The target is a DUF305 domain-containing protein from the Brucella/Ochrobactrum group.

Target sequence: MAVILAVLLPAVDVKSPSRLRQLVSNVMSVCNIGIESFGDEAAYLSAMNNSMEQMMYDMVVPPTGDLDRDFVQMMTPHHQGAINMAQIYLRFGGNEQLKRIAQEVIIDQLQEMNVMRLAIGDEPLSPALAPTQAGNY

Starting binder: DELSEKEEALRLAEFFADLAIEIAKNDDDDDDDDDEEKNISKKRIVYFLGQIAKSLLAYALFS

The predicted pose of the binder on its target:
Amino acid sequence: MAVILAVLLPAVDVKSPSRLRQLVSNVMSVCNIGIESFGDEAAYLSAMNNSMEQMMYDMVVPPTGDLDRDFVQMMTPHHQGAINMAQIYLRFGGNEQLKRIAQEVIIDQLQEMNVMRLAIGDEPLSPALAPTQAGNY
Amino acid sequence: DELSEKEEALRLAEFFADLAIEIAKNDDDDDDDDDEEKNISKKRIVYFLGQIAKSLLAYALFS
């Protein structure tokens, strides 16, 4: 029955960023359905799904014609997604080695995002989050 | 070609997402206490269909 209803889905316009972002939202909203059947792990899995959705949504960017800028624009939300997932692990997880890895992911990827923007002549994402020339971490 | 393959993956992602929604809608038609394992199984089927849709979406957009 459902297969018959889905046969005539409209063609997806892969050149329209707004259409692709809507598809990301639609598909990812489905990924939380039924997740409660996993009991105590459900909250972690849901948080991870939500972080994945935000990352994929933000990675749908049109090309600018500048390969260096296109790289930075794609990699920035990818890094932010990894940071968010590491923060989720720190909230739910209990393994001390994995916690240390998650903390390192956050620190390194924040610095990489700011360095990537500086490399193409842009301002850091936020002055409060930017690595500085003065500080050691 | 590669573009056509990715467009097909996006269509399939929508298909599996819609299928998951349809199965979830029918979940509240069965309200029997001795069917708790069936209800858990239905929820996991819906979850897996969502994961298939997500994998197809990620493939089409970022591979």

All structures and binding changes described here are a model's predictions, not experimental observations.

Step 1 edits the binder with p.Lys43Arg, p.Leu61Ala and p.Phe62Leu, and predicted affinity decreases sharply. In the starting design, Lys43 forms a salt bridge with target Glu36, Leu61 touches target Leu20, and Phe62 lies against target Met56 and Met59. Arginine keeps the charge, but the other two edits remove nonpolar surface from the end of helix 2, which may be the cost. The variant cannot be placed reliably on the target, and the starting design remains the running best.

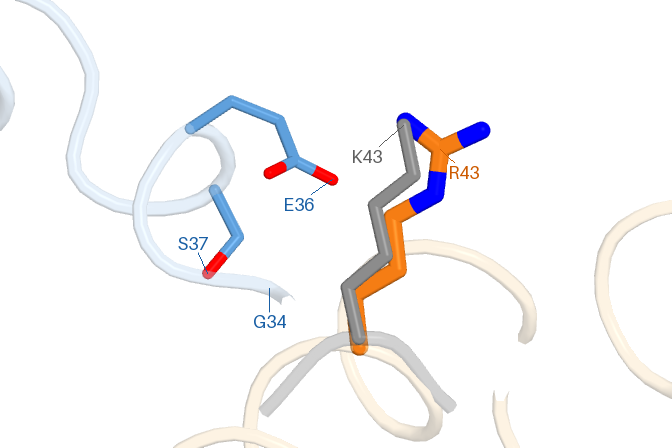
The edit p.Lys43Arg beside target Gly34, Glu36 and Ser37, with the old side chain gray, the new one orange and target residues blue. Dashes in these pictures mark polar contacts in a single prediction; a bond that most other predictions lack is treated as absent in the text.

Step 2 introduces p.Leu3Tyr, p.Phe15Tyr, p.Leu57Tyr and p.Phe62Tyr, a set strongly disfavored by the calculation. Binder Leu57, on helix 2, sits among target Leu23, Val24, Val27 and Met56. A larger ring tipped with a hydroxyl plausibly suits that greasy patch poorly, although there is no dependable model of the new complex to single it out. The set is discarded.

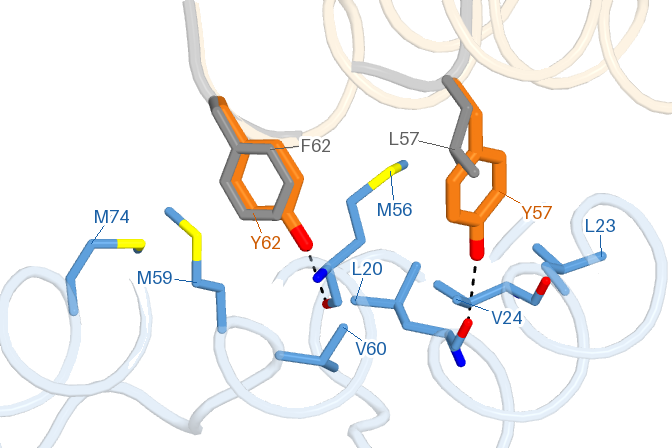
The edits p.Leu57Tyr and p.Phe62Tyr, with target residues including Leu23, Val24, Met56 and Met59.

In step 3, p.Leu10Tyr, p.Val46Ala and p.Ala53Met are predicted to weaken binding greatly. Beforehand, binder Leu10 meets target Val14 and Leu23, Val46 meets target Ile33, and Ala53 just grazes target Val27. The new arrangement is uncertain. Enlarging two side chains while trimming a third may spoil the fit between these nonpolar surfaces, and none of the edits is kept.

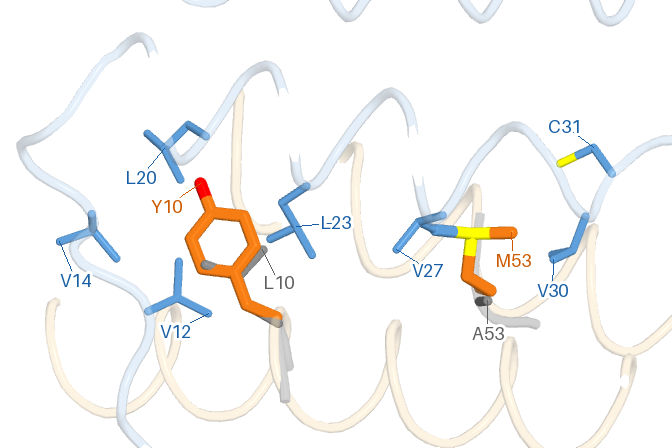
The edits p.Leu10Tyr and p.Ala53Met, with target residues including Val14, Leu23 and Val27.

Step 4 combines p.Leu10Ile, p.Lys54Ala and p.Ala58Met, and predicted affinity increases. On helix 2, Ala58 hardly reached target Met56, whereas Met58 lies against target Met55, Met56 and Met59. A flexible, nonpolar side chain is a natural partner for such a methionine cluster. Ala54 gives up the lysine's packing against target Met28 and Cys31, but also takes a charge out of hydrophobic surroundings. On helix 1, Ile10 keeps target Val14 and trades Leu23 for Leu20. Elsewhere, binder Gln51 gains a hydrogen bond to target Asn49. The credit cannot be divided, and all three edits pass into the new running best.

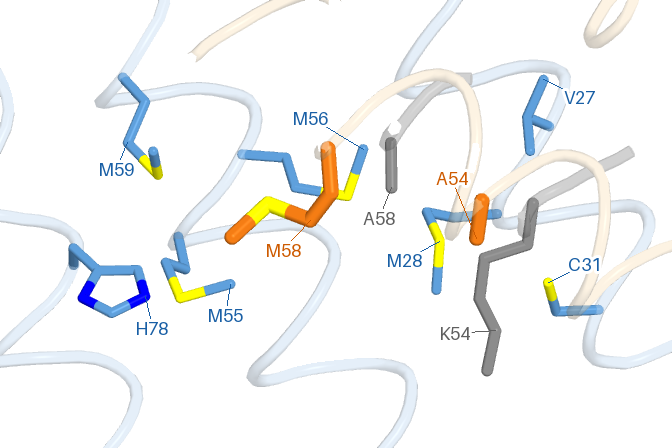
The edits p.Lys54Ala and p.Ala58Met, with target residues including Met28, Cys31, Met55, Met56 and Met59.

With p.Glu7Met, p.Arg11Tyr and p.Lys43His, step 5 brings a large decrease in predicted affinity. Binder Met7 still touches target Val14, and Tyr11 leaves target Ala11 for Ala6 and Leu9, hydrogen bonding to the Ala6 backbone. Binder His43 stays against target Gly34 and Ser37 but lacks the salt bridge to Glu36. Histidine is shorter than lysine and mostly uncharged, so that loss is a reasonable suspect. The step 4 design stands.

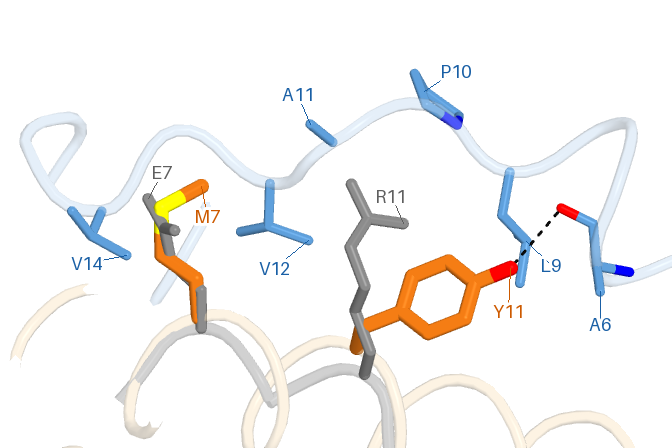
The edits p.Arg11Tyr and p.Glu7Met, with target residues including Ala6, Leu9, Ala11 and Val14.

Step 6 tries p.Phe16Tyr, p.Ala17Val and p.Gln51Met, leaving predicted affinity about the same. Binder position 16 has no lasting contact either way, while Val17 settles against target Val27. Met51 exchanges the hydrogen bond to target Asn49 for nonpolar contact with target Cys31 and Met52. Gains and losses may cancel, and the edits are not carried forward.

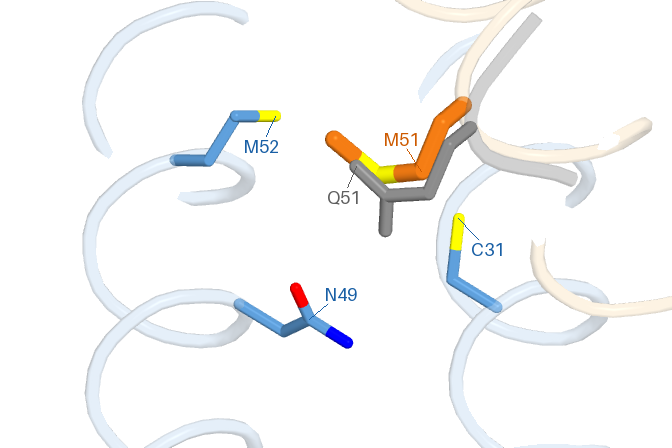
The edit p.Gln51Met with target Cys31, Asn49 and Met52.

Step 7, made of p.Arg11Tyr, p.Glu14Thr, p.Ala20Leu and p.Phe62Ile, is heavily disfavored by the calculation. In the running best, Glu14 leans on target Leu23, and Phe62 now contacts target Met59, Met74 and His78. Threonine and isoleucine are shorter and branch near the backbone, so they might fall short of these partners or fit a helix less well. No trustworthy placement emerges to test this, and the set is dropped.

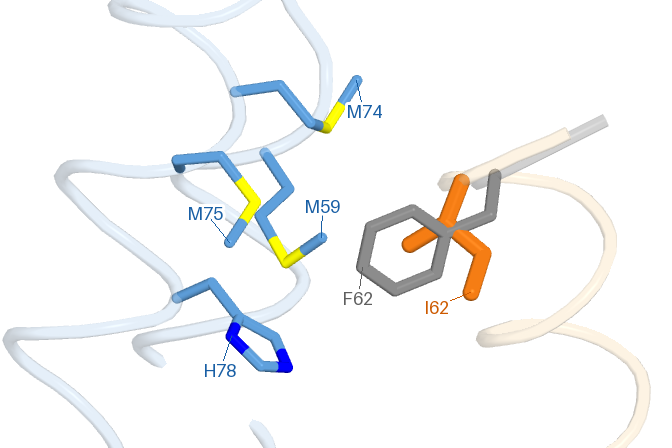
The edit p.Phe62Ile with target Met59, Met74, Met75 and His78.

In step 8, p.Ala20Gly, p.Ile21Phe, p.Phe48Ala and p.Phe62Met are predicted to strengthen binding. On helix 1, Ile21 reached only target Val30, but Phe21 spreads over target Asn26, Ser29, Val30 and Ile33, and nearby binder Ala24 also comes against Ile33. That broad coverage of a target helix is an appealing explanation, though it is not tested alone. The other edits add no contacts: Gly20 still skims target Val30, Ala48 loses target Phe38, and Met62 retains only target Met59. All four enter the running best.

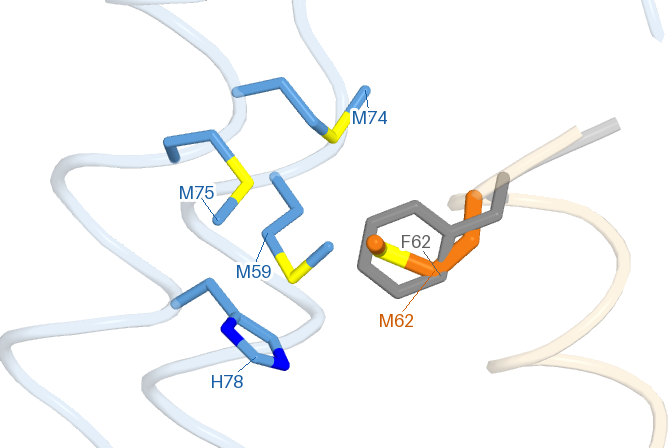
The edit p.Phe62Met with target Met59, Met74, Met75 and His78.

Step 9 applies p.Ala24Tyr, p.Met58Leu and p.Leu61His, and predicted affinity decreases steeply. All three original side chains face nonpolar partners: Ala24 meets target Ile33, while Met58 and Leu61 share target Met56 and Met59. Tyrosine may be too bulky, leucine too short or histidine too polar, but the variant's position is too uncertain to say which. The running best is unchanged.

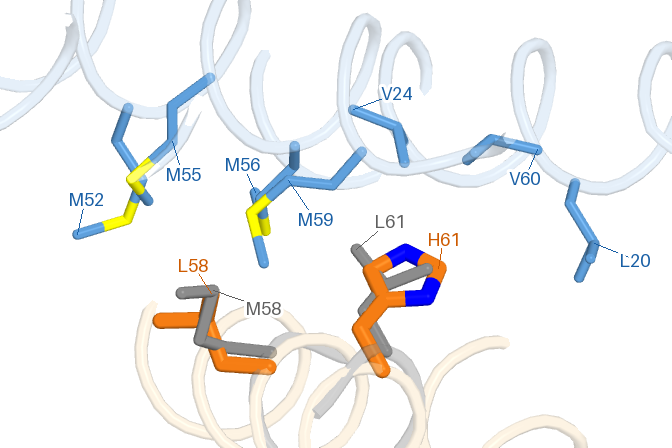
The edits p.Met58Leu and p.Leu61His, with target residues including Met55, Met56 and Met59.

The edits of step 10 are p.Glu14Leu, p.Ala17Met, p.Phe21Gln and p.Ala54Pro, and the calculation strongly disfavors them. With no reliable complex to inspect, chemistry offers two likely causes. Glutamine replaces the ring that covered target Val30 and Ile33 with a polar group, and proline interrupts backbone hydrogen bonding within binder helix 2. Nothing is retained.

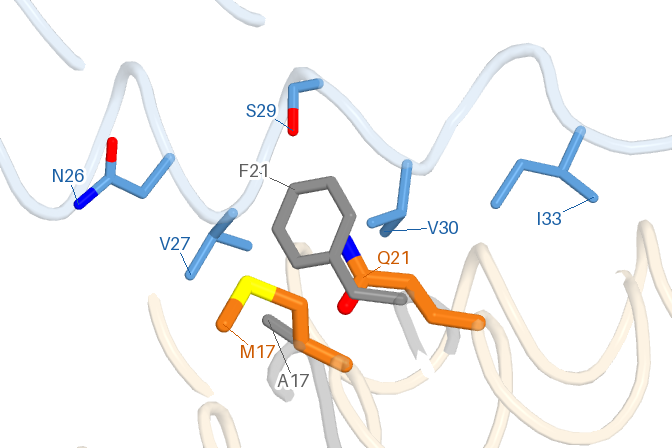
The edits p.Phe21Gln and p.Ala17Met with target Asn26, Val27, Ser29, Val30 and Ile33.

Step 11 makes p.Phe21Leu, p.Lys43Tyr, p.Arg44Tyr and p.Leu57Arg, which are predicted to weaken binding severely. In the running best, Lys43 pairs with target Glu36, and Arg44 hydrogen bonds to target Ser37 while resting on Phe38. The edits remove both charges and put a new one where binder Leu57 faced target Leu23, Val24 and Val27. This probably mismatches both regions, though the new contacts cannot be established. The set is rejected.

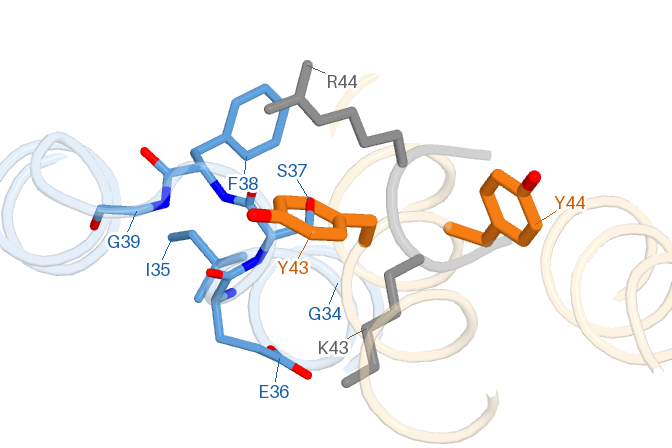
The edits p.Arg44Tyr and p.Lys43Tyr laid onto the earlier design's pose, with target residues including Glu36, Ser37 and Phe38.

For p.Glu14Ile, p.Phe15Arg, p.Gly50Trp and p.Ala53Ser in step 12, predicted affinity decreases by a wide margin. Binder Gly50 lies just within reach of target Val27, Val30 and Cys31, so tryptophan may find no room there. Ser53 would also bring a hydroxyl to the spot where alanine touches target Val27. The model settles on no convincing arrangement, and the step 8 design stays.

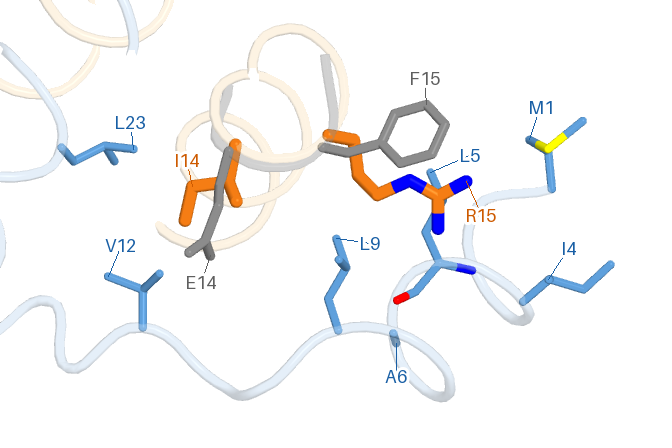
The edits p.Glu14Ile and p.Phe15Arg laid onto the earlier design's pose, with target residues including Leu9, Val12 and Leu23.

Step 13 brings p.Lys6Ala, p.Arg11Val and p.Ala17Val to helix 1, and the calculation favors them. Val17 adds target Asn26 to the existing Val27 contact, Ala6 brushes target Lys15, and Val11 lets go of target Ala11. Meanwhile, binder Glu14 gains a salt bridge with target Arg19, and binder Glu7 reaches target Lys15. Removing two positive charges may help this helix approach those basic residues. Since p.Ala17Val was also in the neutral step 6, it cannot simply be given the credit. This variant becomes the running best.

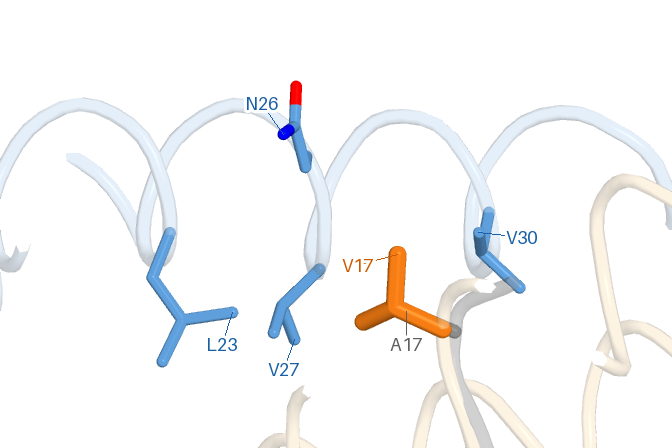
The edit p.Ala17Val with target Leu23, Asn26, Val27 and Val30.

In step 14, p.Ile10Leu, p.Val11Arg, p.Phe21Leu and p.Met58Ala are predicted to weaken binding greatly. Binder Leu10 keeps the same partners and Arg11 regains target Ala11, but Leu21 holds only target Val30, and Ala58 all but leaves the target's methionine cluster. The salt bridge to target Arg19 also disappears. These losses support, without proving, the value of large side chains at binder positions 21 and 58. The edits are set aside.

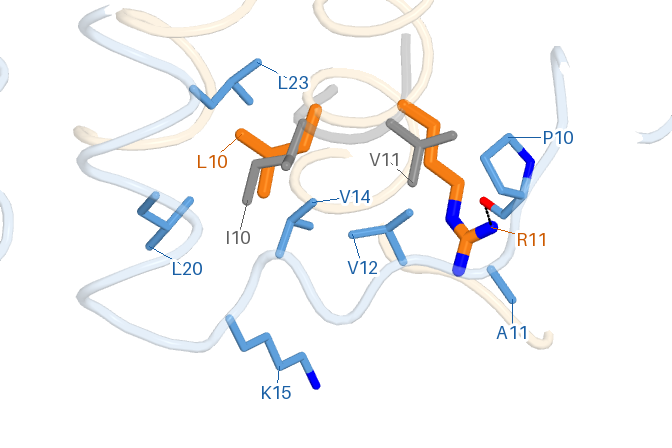
The edits p.Ile10Leu and p.Val11Arg, with target residues including Ala11, Val14 and Leu20.

Step 15 tests p.Ala6Glu, p.Val11Arg, p.Ala54Lys and p.Met62Phe, and predicted affinity decreases. Binder Glu6 only skims target Lys15, Arg11 meets target Val14, and Phe62 swaps target Met74 for His78. Lys54 touches more than alanine did, lying against target Val27, Met28, Met52 and Met56, while binder Met58 loses target Met59. Extra contact need not help: placing a charge among nonpolar residues may cost more than the packing returns. The running best holds.

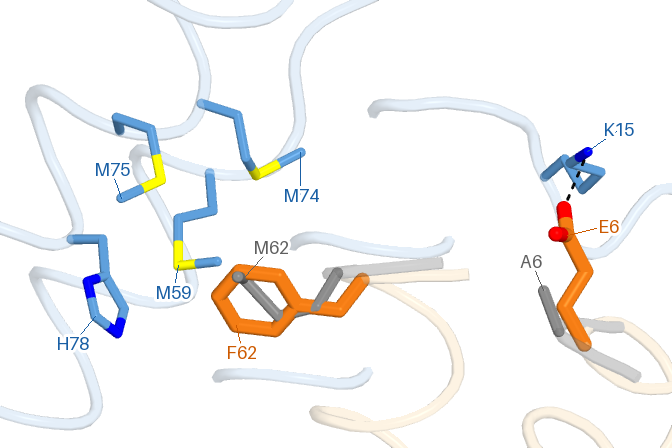
The edits p.Met62Phe and p.Ala6Glu, with target residues including Lys15, Met59, Met74 and His78.

Step 16 combines p.Ser4Gln, p.Val11Met and p.Ala53Ile, and is strongly disfavored by the calculation. Binder positions 4 and 11 have no persistent target contact before or after. Ile53 still meets target Val27, but the binder shifts, gaining some contacts while losing the salt bridge to target Arg19 and the contact of its Phe21 with target Ser29. The bulkier isoleucine may be acting as a wedge. These edits are not kept.

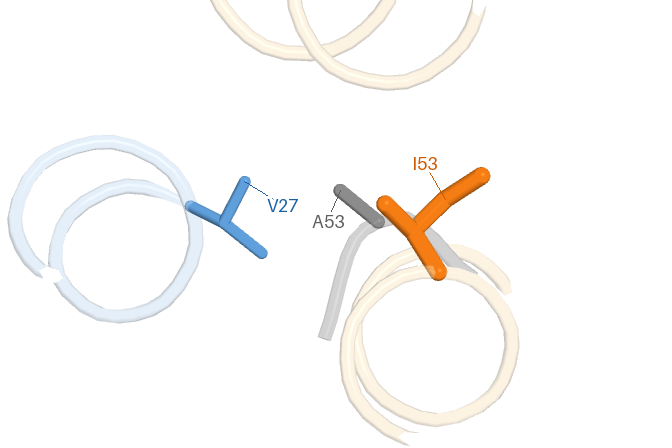
The edit p.Ala53Ile with target Val27.

The best design overall is that of step 13, with a predicted affinity far above that of the start. It carries p.Lys6Ala, p.Leu10Ile, p.Arg11Val, p.Ala17Val, p.Ala20Gly, p.Ile21Phe, p.Phe48Ala, p.Lys54Ala, p.Ala58Met and p.Phe62Met.

Final binder: DELSEAEEAIVLAEFFVDLGFEIAKNDDDDDDDDDEEKNISKKRIVYALGQIAASLLMYALMS

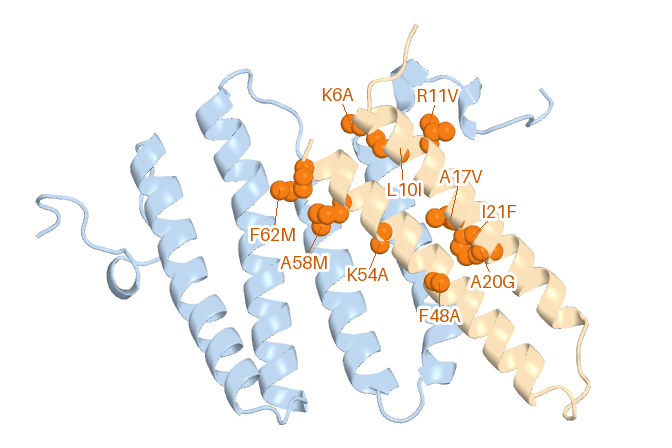
The whole final complex, with the target pale blue, the binder pale orange and side chains that differ from the start as orange spheres.

For this target, the predictions favor a broad nonpolar face on two helices, flanked by salt bridges. Because edits always come in groups, each positional preference is an inference. On binder helix 1, the favored design sets Ile10 against target Val14 and Leu20, Val17 against target Val27, and a wide aromatic ring at position 21 across target Asn26, Ser29, Val30 and Ile33. On helix 2, Val46 and Tyr47 cover the target from Val30 to Phe38, and Leu57 fills the patch around target Leu23 and Val24. Flexible Met58 and Met62, together with Leu61, suit the target's methionines. The favored charges have specific partners: binder Glu14 with target Arg19, binder Lys43 with target Glu36, and binder Arg44 with the backbone of target Ser37.

The predictions also favor keeping binder positions 24, 50, 53 and 54 small, and perhaps leaving 6 and 11 uncharged. They disfavor sets that replace Lys43, shrink Phe21 or Met58, put polar or charged groups at 57 or 61, or introduce proline into helix 2.